# Binder replacements against a bacterial DUF3788 domain-containing protein

The target is a bacterial DUF3788 domain-containing protein.

Target sequence: MEIRLLSEENVYPTNEVLEIILGESYVVFNEFIEIITNKNIGLGVEWRYYKDGKSWLCKVSLKKKTFFWLSVWDGYFKIGFYFAEKNSSEIENLDIANTIKEDFKVSKKIGKLIPLAISMNRKEQITDVLKIIEYKKNLK

Starting binder sequence: SDSPAQRERREAITQVLLKQVDALLDELEDPGLTQGQKEKIAKKIQAILARISRVARGGLDVELLVEAFGEMVEELLAQ

Co-folded model of the target and the binder:
């Protein structure tokens, strides 16, 4: 049974820790972070320990707008967006993998929020996440 | 140590509270509100979110969800 990692509050997710946990996926993570923090996209990253979930998560934002949270698993990382219900219908029209769209269609609402999650372990997946980031960036 | 019946009851209470948050979010979207009116509604939402945190204790990512809803509220306050 797969579990979310980085559970120890006193073990900060340094690059060394992340490389050990992510293994081959560390290069995907590193490239993804470099792309989104680049001046062209300009997202900020902040690792925070969430006590109720007992995990370090990376909060990714621009100014006061949170784009997603990132969690670390054994050999992969997961990106979790939350979209307001009113903004969710356009996801079907994005030029992204059908598996992401199908997972989103059956995603369980949490009040007015609908989770969109992507498990990441291949560089080819980065492009789809960038399209979702752009969509969220343009929401008003 | 929750029984199946206790978990079902907590989930039912959580859903009632989420419906209340949703209704207040709909009110907060009213363009005719004054800033003071928006702030009163936002305080009600935050109080309900705190109760969701207590009722759903033991659920994963409740803090994260409260943050996500809080940011929806902040976005609406800024409009």
């Amino acid at each position: 049974m797969e579990i979310r990692l980085l559970s120890e509050e006193n073990v900060y997710p340094t690059n060394e820790v992340l490389e050990i946990i992510l293994g081959e996926s560390y290069v995907v993570f590193n490239e993804f972070i470099e792309i989104i923090t680049n001046k062209n996209i300009g997202l900020g990253v902040e690792w925070r320990y969430y006590k109720d979930g007992k995990s370090w998560l990376c909060k990714v934002s621009l100014k006061k707008k949170t784009f997603f949270w990132l969690s670390v698993w054994d050999g992969y990382f997961k990106i979790g967006f939350y979209f307001a219900e009113k903004n969710s219908s356009e996801i079907e029209n994005l030029d992204i993998a059908n598996t992401i769209k199908e997972d989103f269609k059956v995603s369980k609402k949490i009040g007015k929020l609908i989770p969109l999650a992507i498990s990441m372990n291949r560089k080819e997946q980065i492009t789809d996440v960038l399209k979702i980031i752009e969509y969220k960036k343009n929401l008003k | 140590s929750d029984s199946p019946a206790q978990r079902e009851r907590r989930e039912a209470i959580t859903q009632v509270l989420l419906k209340q948050v949703d209704a207040l979010l709909d009110e907060l979207e009213d363009p005719g509100l004054t800033q003071g009116q928006k702030e009163k509604i936002a305080k009600k939402i935050q109080a309900i979110l705190a109760r969701i945190s207590r009722v759903a204790r033991g659920g994963l990512d409740v803090e994260l969800l409260v943050e996500a809803f809080g940011e929806m509220v902040e976005e609406l306050l800024a409009q």

Every structure and every gain, loss or tie described here is computed rather than measured.

## D61→P

Binder D61, in helix 3, forms a salt bridge with target R4. Does the D61→P mutant bind more tightly than the starting design?

No, predicted binding is weaker, so D61 stays. Proline only grazes target D52 and G53, and probably offers nothing to offset the lost bridge.

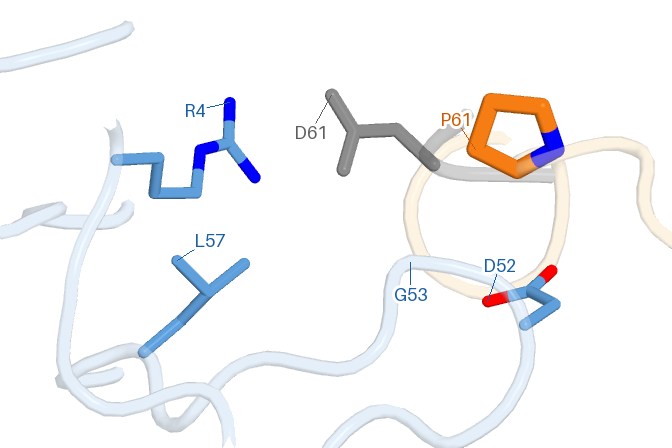
D61→P, with the old side chain gray, the new one orange, and target R4, D52, G53 and L57 blue. These views use one predicted model apiece and draw its polar contacts as dashes; the description keeps to bonds found in a majority of the models.

## D26→W/D61→Q

Binder D26, in helix 1, pairs with target K112, as D61 does with target R4. Should D26→W/D61→Q go into affinity maturation?

No, the pair is predicted to undermine binding. W26 rests against K112, while Q61 brushes target Y82 and P115. Both salt bridges disappear, as do backbone hydrogen bonds to target D52, but neither replacement can be blamed alone.

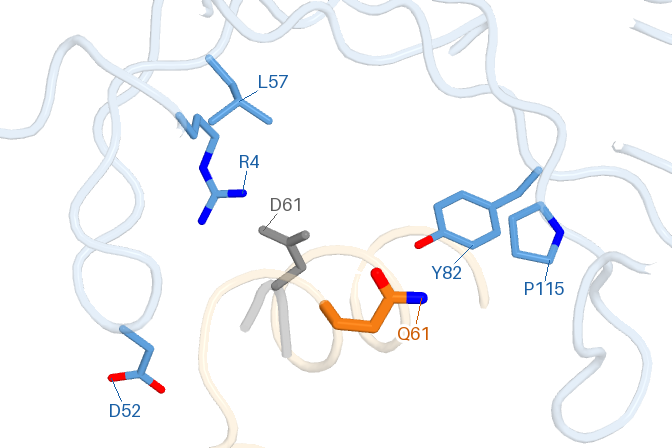
D61→Q with target R4, D52, L57, Y82 and P115.

## L65→A

Binder L65, in helix 3, lies against target Y82 and I110. Does L65→A improve binding, or is it a liability?

It improves predicted binding and is carried forward. Alanine keeps the I110 contact, and binder L60 reaches target R4 and L57. Binder D61 trades its salt bridge for a backbone hydrogen bond to Y82. The smaller side chain may let the helix settle closer.

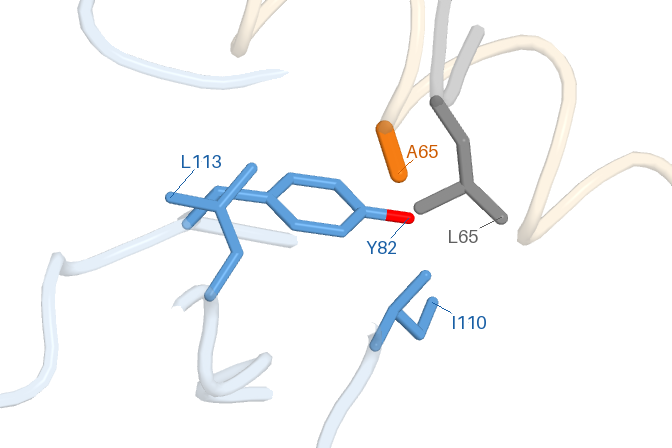
L65→A with target Y82, I110 and L113.

## D26→M/L60→F

Binder D26 pairs with target K112, and L60, in helix 3, touches target R4, Y50, G53 and L57. Would D26→M/L60→F make the complex more or less stable?

Less stable in the model, so both are dropped. M26 hardly reaches K112, while F60 keeps R4 and L57 but exchanges Y50 and G53 for target S71. The ring may fit less well than leucine, though its effect is not isolated.

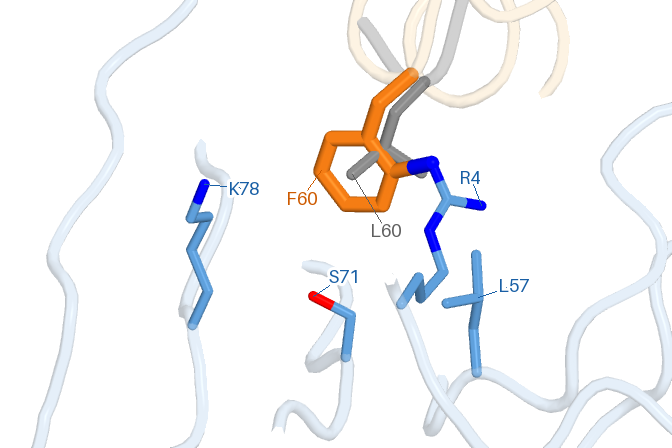
L60→F with target R4, L57, S71 and K78, the old binder overlaid on the new pose.

## E63→A

Binder E63, in helix 3, touches target Y50 and the like-charged D52, and hydrogen-bonds to the target backbone from K51 to G53. Does the E63→A mutant bind more tightly than the best design so far?

No, predicted binding is essentially unchanged, and E63 stays. Alanine touches only D52. Relief from charge repulsion may balance the lost hydrogen bonds.

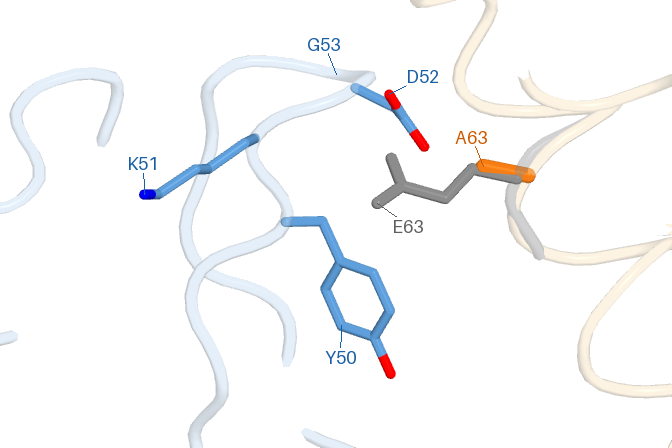
E63→A with target Y50, K51, D52 and G53.

## A65→V

Binder A65 contacts target I110. Is A65→V worth taking forward?

No, it is expected to weaken binding. Valine touches target Y82 and I110, as leucine did, and binder D61 regains its salt bridge but loses its backbone bond to Y82. Both larger side chains seem to obstruct the seating that alanine allows.

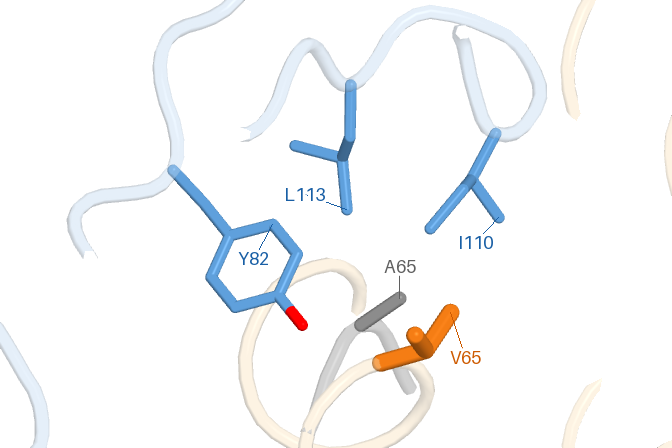
A65→V with target Y82, I110 and L113.

## S53→T

Binder S53, in helix 2, only skims target D52. Does S53→T help binding or hurt it?

Neither; it is computed to be neutral and is left out. Threonine's contact is just as marginal, so its extra methyl group probably has little to engage.

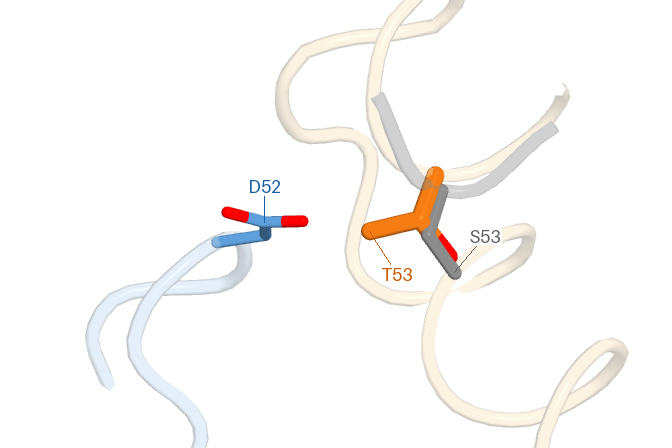
S53→T with target D52.

## G36→A

Binder G36, in helix 2, has no lasting contact with the target. With G36→A, would the complex be more or less stable?

About equally stable, by prediction, and glycine stays. Alanine generally suits helices, but it too makes no consistent contact here.

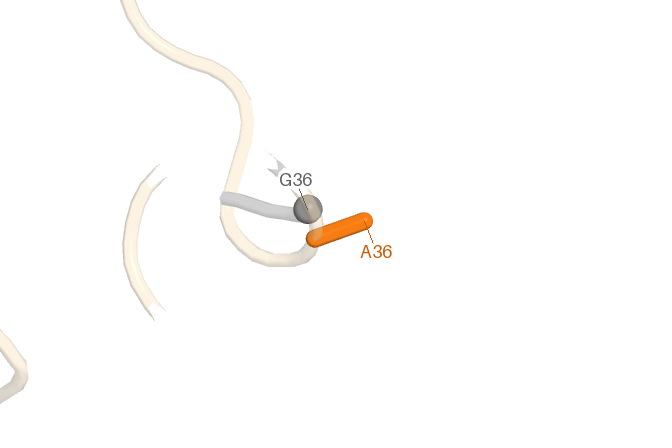
G36→A, with no target residue near enough to draw.

## D61→P/A68→I

In binder helix 3, the D61 backbone hydrogen-bonds to target Y82, which binder A68 also touches. Does the D61→P/A68→I mutant bind more tightly than the best design so far?

Yes, predicted binding is tighter, and both replacements are kept. P61 preserves the backbone bond, while I68 spreads across target T66, W69, Y82 and L113. Filling this largely hydrophobic patch plausibly helps, though the credit cannot be divided. Proline, unfavorable earlier, may cost less now that position 61 has no salt bridge to lose.

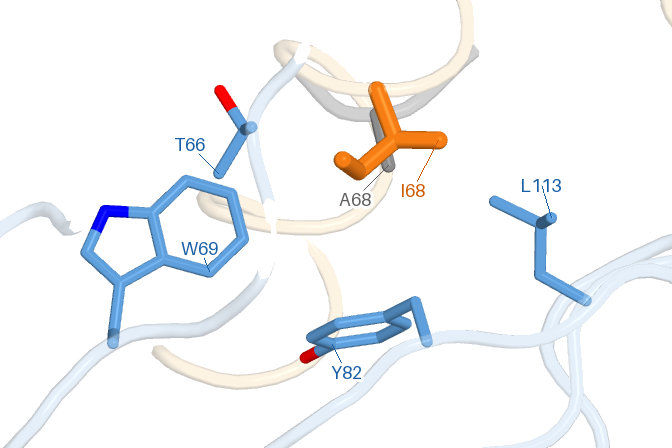
A68→I with target T66, W69, Y82 and L113.

## D22→M/E67→R

Binder D22, in helix 1, touches target G111 and K112 and hydrogen-bonds to the latter's backbone. Binder E67, in helix 3, forms salt bridges with target R48 and K59, hydrogen-bonds to Y50 and touches W69. Should D22→M/E67→R go into affinity maturation?

No, predicted binding falls sharply. M22 keeps the packing without the hydrogen bond. R67 lies against Y50 and W69 and pairs with target D52, but both original bridges vanish. Placing a positive charge near R48 and K59 is a likely cause, although M22 may contribute.

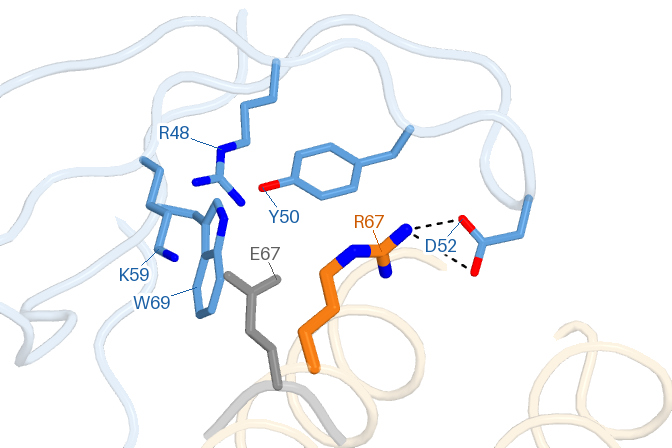
E67→R with target R48, Y50, D52, K59 and W69.

## G59→N

Binder G59, in the loop before helix 3, grazes target D52. Is G59→N an improvement or a liability?

It improves modelled binding and is kept. Asparagine itself holds no steady contact, but binder R57, L60 and V62 now meet target D52, Y50 and I110, respectively, while binder E63 loses contacts. The benefit may come indirectly from a reshaped loop.

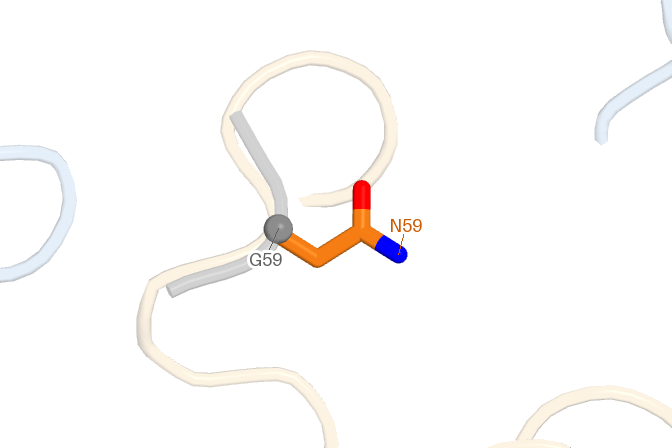
G59→N, with no target residue near enough to draw.

## D26→Y

Binder D26 still forms its salt bridge with target K112. Would D26→Y leave the complex more or less stable?

About equally stable in the model, so D26 stays. Tyrosine makes no lasting contact, which suggests that the bridge is dispensable and may not explain the earlier double mutants involving this position.

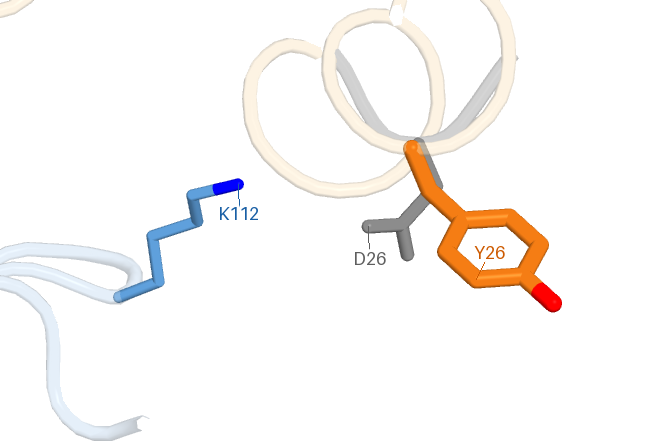
D26→Y with target K112.

## E71→D

Binder E71, in helix 3, lies against target K65 and T66, hydrogen-bonding to both the backbone and side chain of T66. Does the E71→D mutant bind more tightly?

No, computed binding is weaker, and E71 stays. Aspartate retains only the bond to the T66 side chain. Since the charge is unchanged, shorter reach is the likely problem.

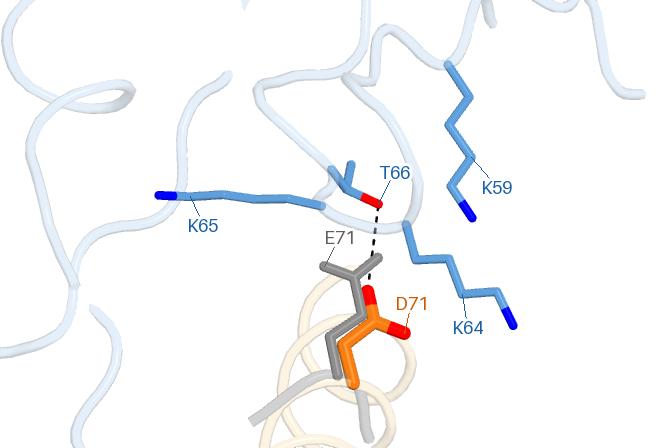
E71→D with target K59, K64, K65 and T66.

## E63→H

Binder E63 now merely sits near the like-charged target D52. Should E63→H be taken forward?

It is optional, since predicted binding is unaffected, and E63 is retained. Histidine touches and hydrogen-bonds to D52, but binder R57 loses its contact there, perhaps cancelling the gain.

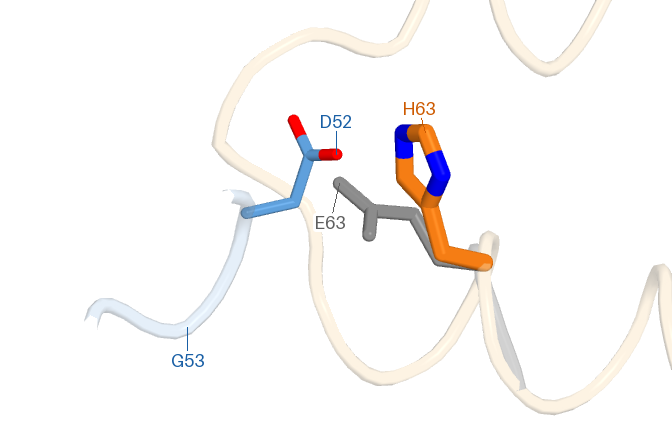
E63→H with target D52 and G53.

## P61→V

Binder P61 hydrogen-bonds through its backbone to target Y82. Does P61→V improve binding, or is it a liability?

It is a large predicted liability and is dropped. The backbone bonds to target D52 instead, the binder shifts, and helix 1 loses contacts with target I110, G111 and K112. Proline's rigidity may help position the start of helix 3 in this version of the binder.

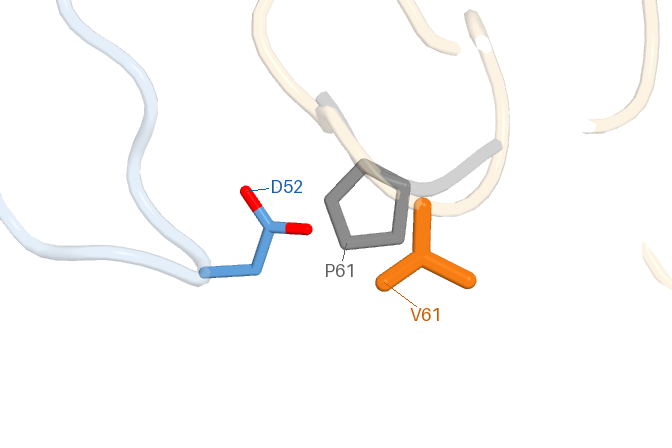
P61→V with target D52, the old binder overlaid on the new pose.

## F69→D

Binder F69, in helix 3, rests on target L113. If F69→D went in, would the complex be more or less stable?

Far less stable, by prediction, so F69 stays. The mutant cannot be placed reliably on the target, leaving its contacts unknown. A charge is probably poorly tolerated against this hydrophobic surface.

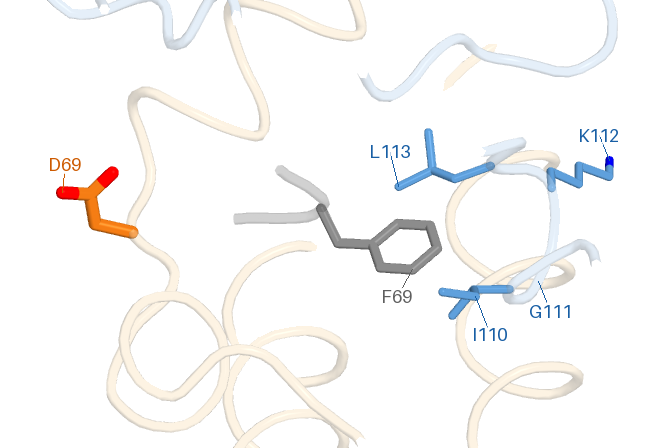
F69→D with target I110, G111, K112 and L113, the mutant overlaid on the earlier design's pose.

## D22→Q

Binder D22 sits against target G111 and K112, accepting a hydrogen bond from the K112 backbone. Does the D22→Q mutant bind more tightly than the best design so far?

No, predicted binding is weaker, and D22 stays. Glutamine still touches K112 but loses G111 and the hydrogen bond. The short aspartate seems better matched to this target loop.

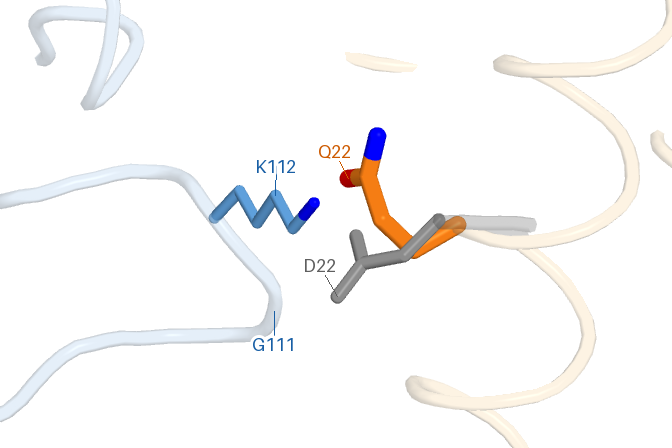
D22→Q with target G111 and K112.

## G59→N/D61→P/L65→A/A68→I

The best design overall carries these four replacements. It ranks far above the start in predicted binding, and its interface is modelled with confidence.

Final binder sequence: SDSPAQRERREAITQVLLKQVDALLDELEDPGLTQGQKEKIAKKIQAILARISRVARGNLPVELAVEIFGEMVEELLAQ

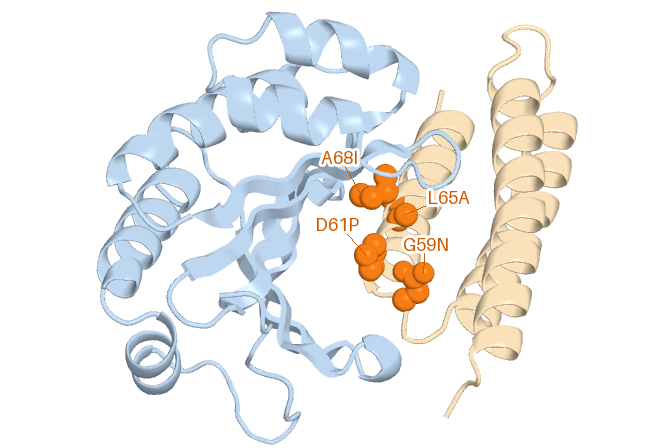
The final complex, with the target pale blue, the binder pale orange and side chains that differ from the start as orange spheres.

What does this target want from a binder?

The predictions favor a hydrophobic face on helix 3, where binder L60, L64, I68 and F69 cover target Y50, L57, W69, Y82 and L113. They prefer a small alanine at binder position 65, asparagine at 59 and, in that setting, proline at 61. The favored polar anchors are binder E67 against target R48 and K59, the long E71 reaching target T66, and the short D22 at the target K112 backbone.

Binder positions 26, 36, 53 and 63 tolerate the single replacements tried. The predictions argue against extra bulk at 65, valine at 61, aspartate at 69 or 71, a longer side chain at 22 and, probably, a positive charge at 67.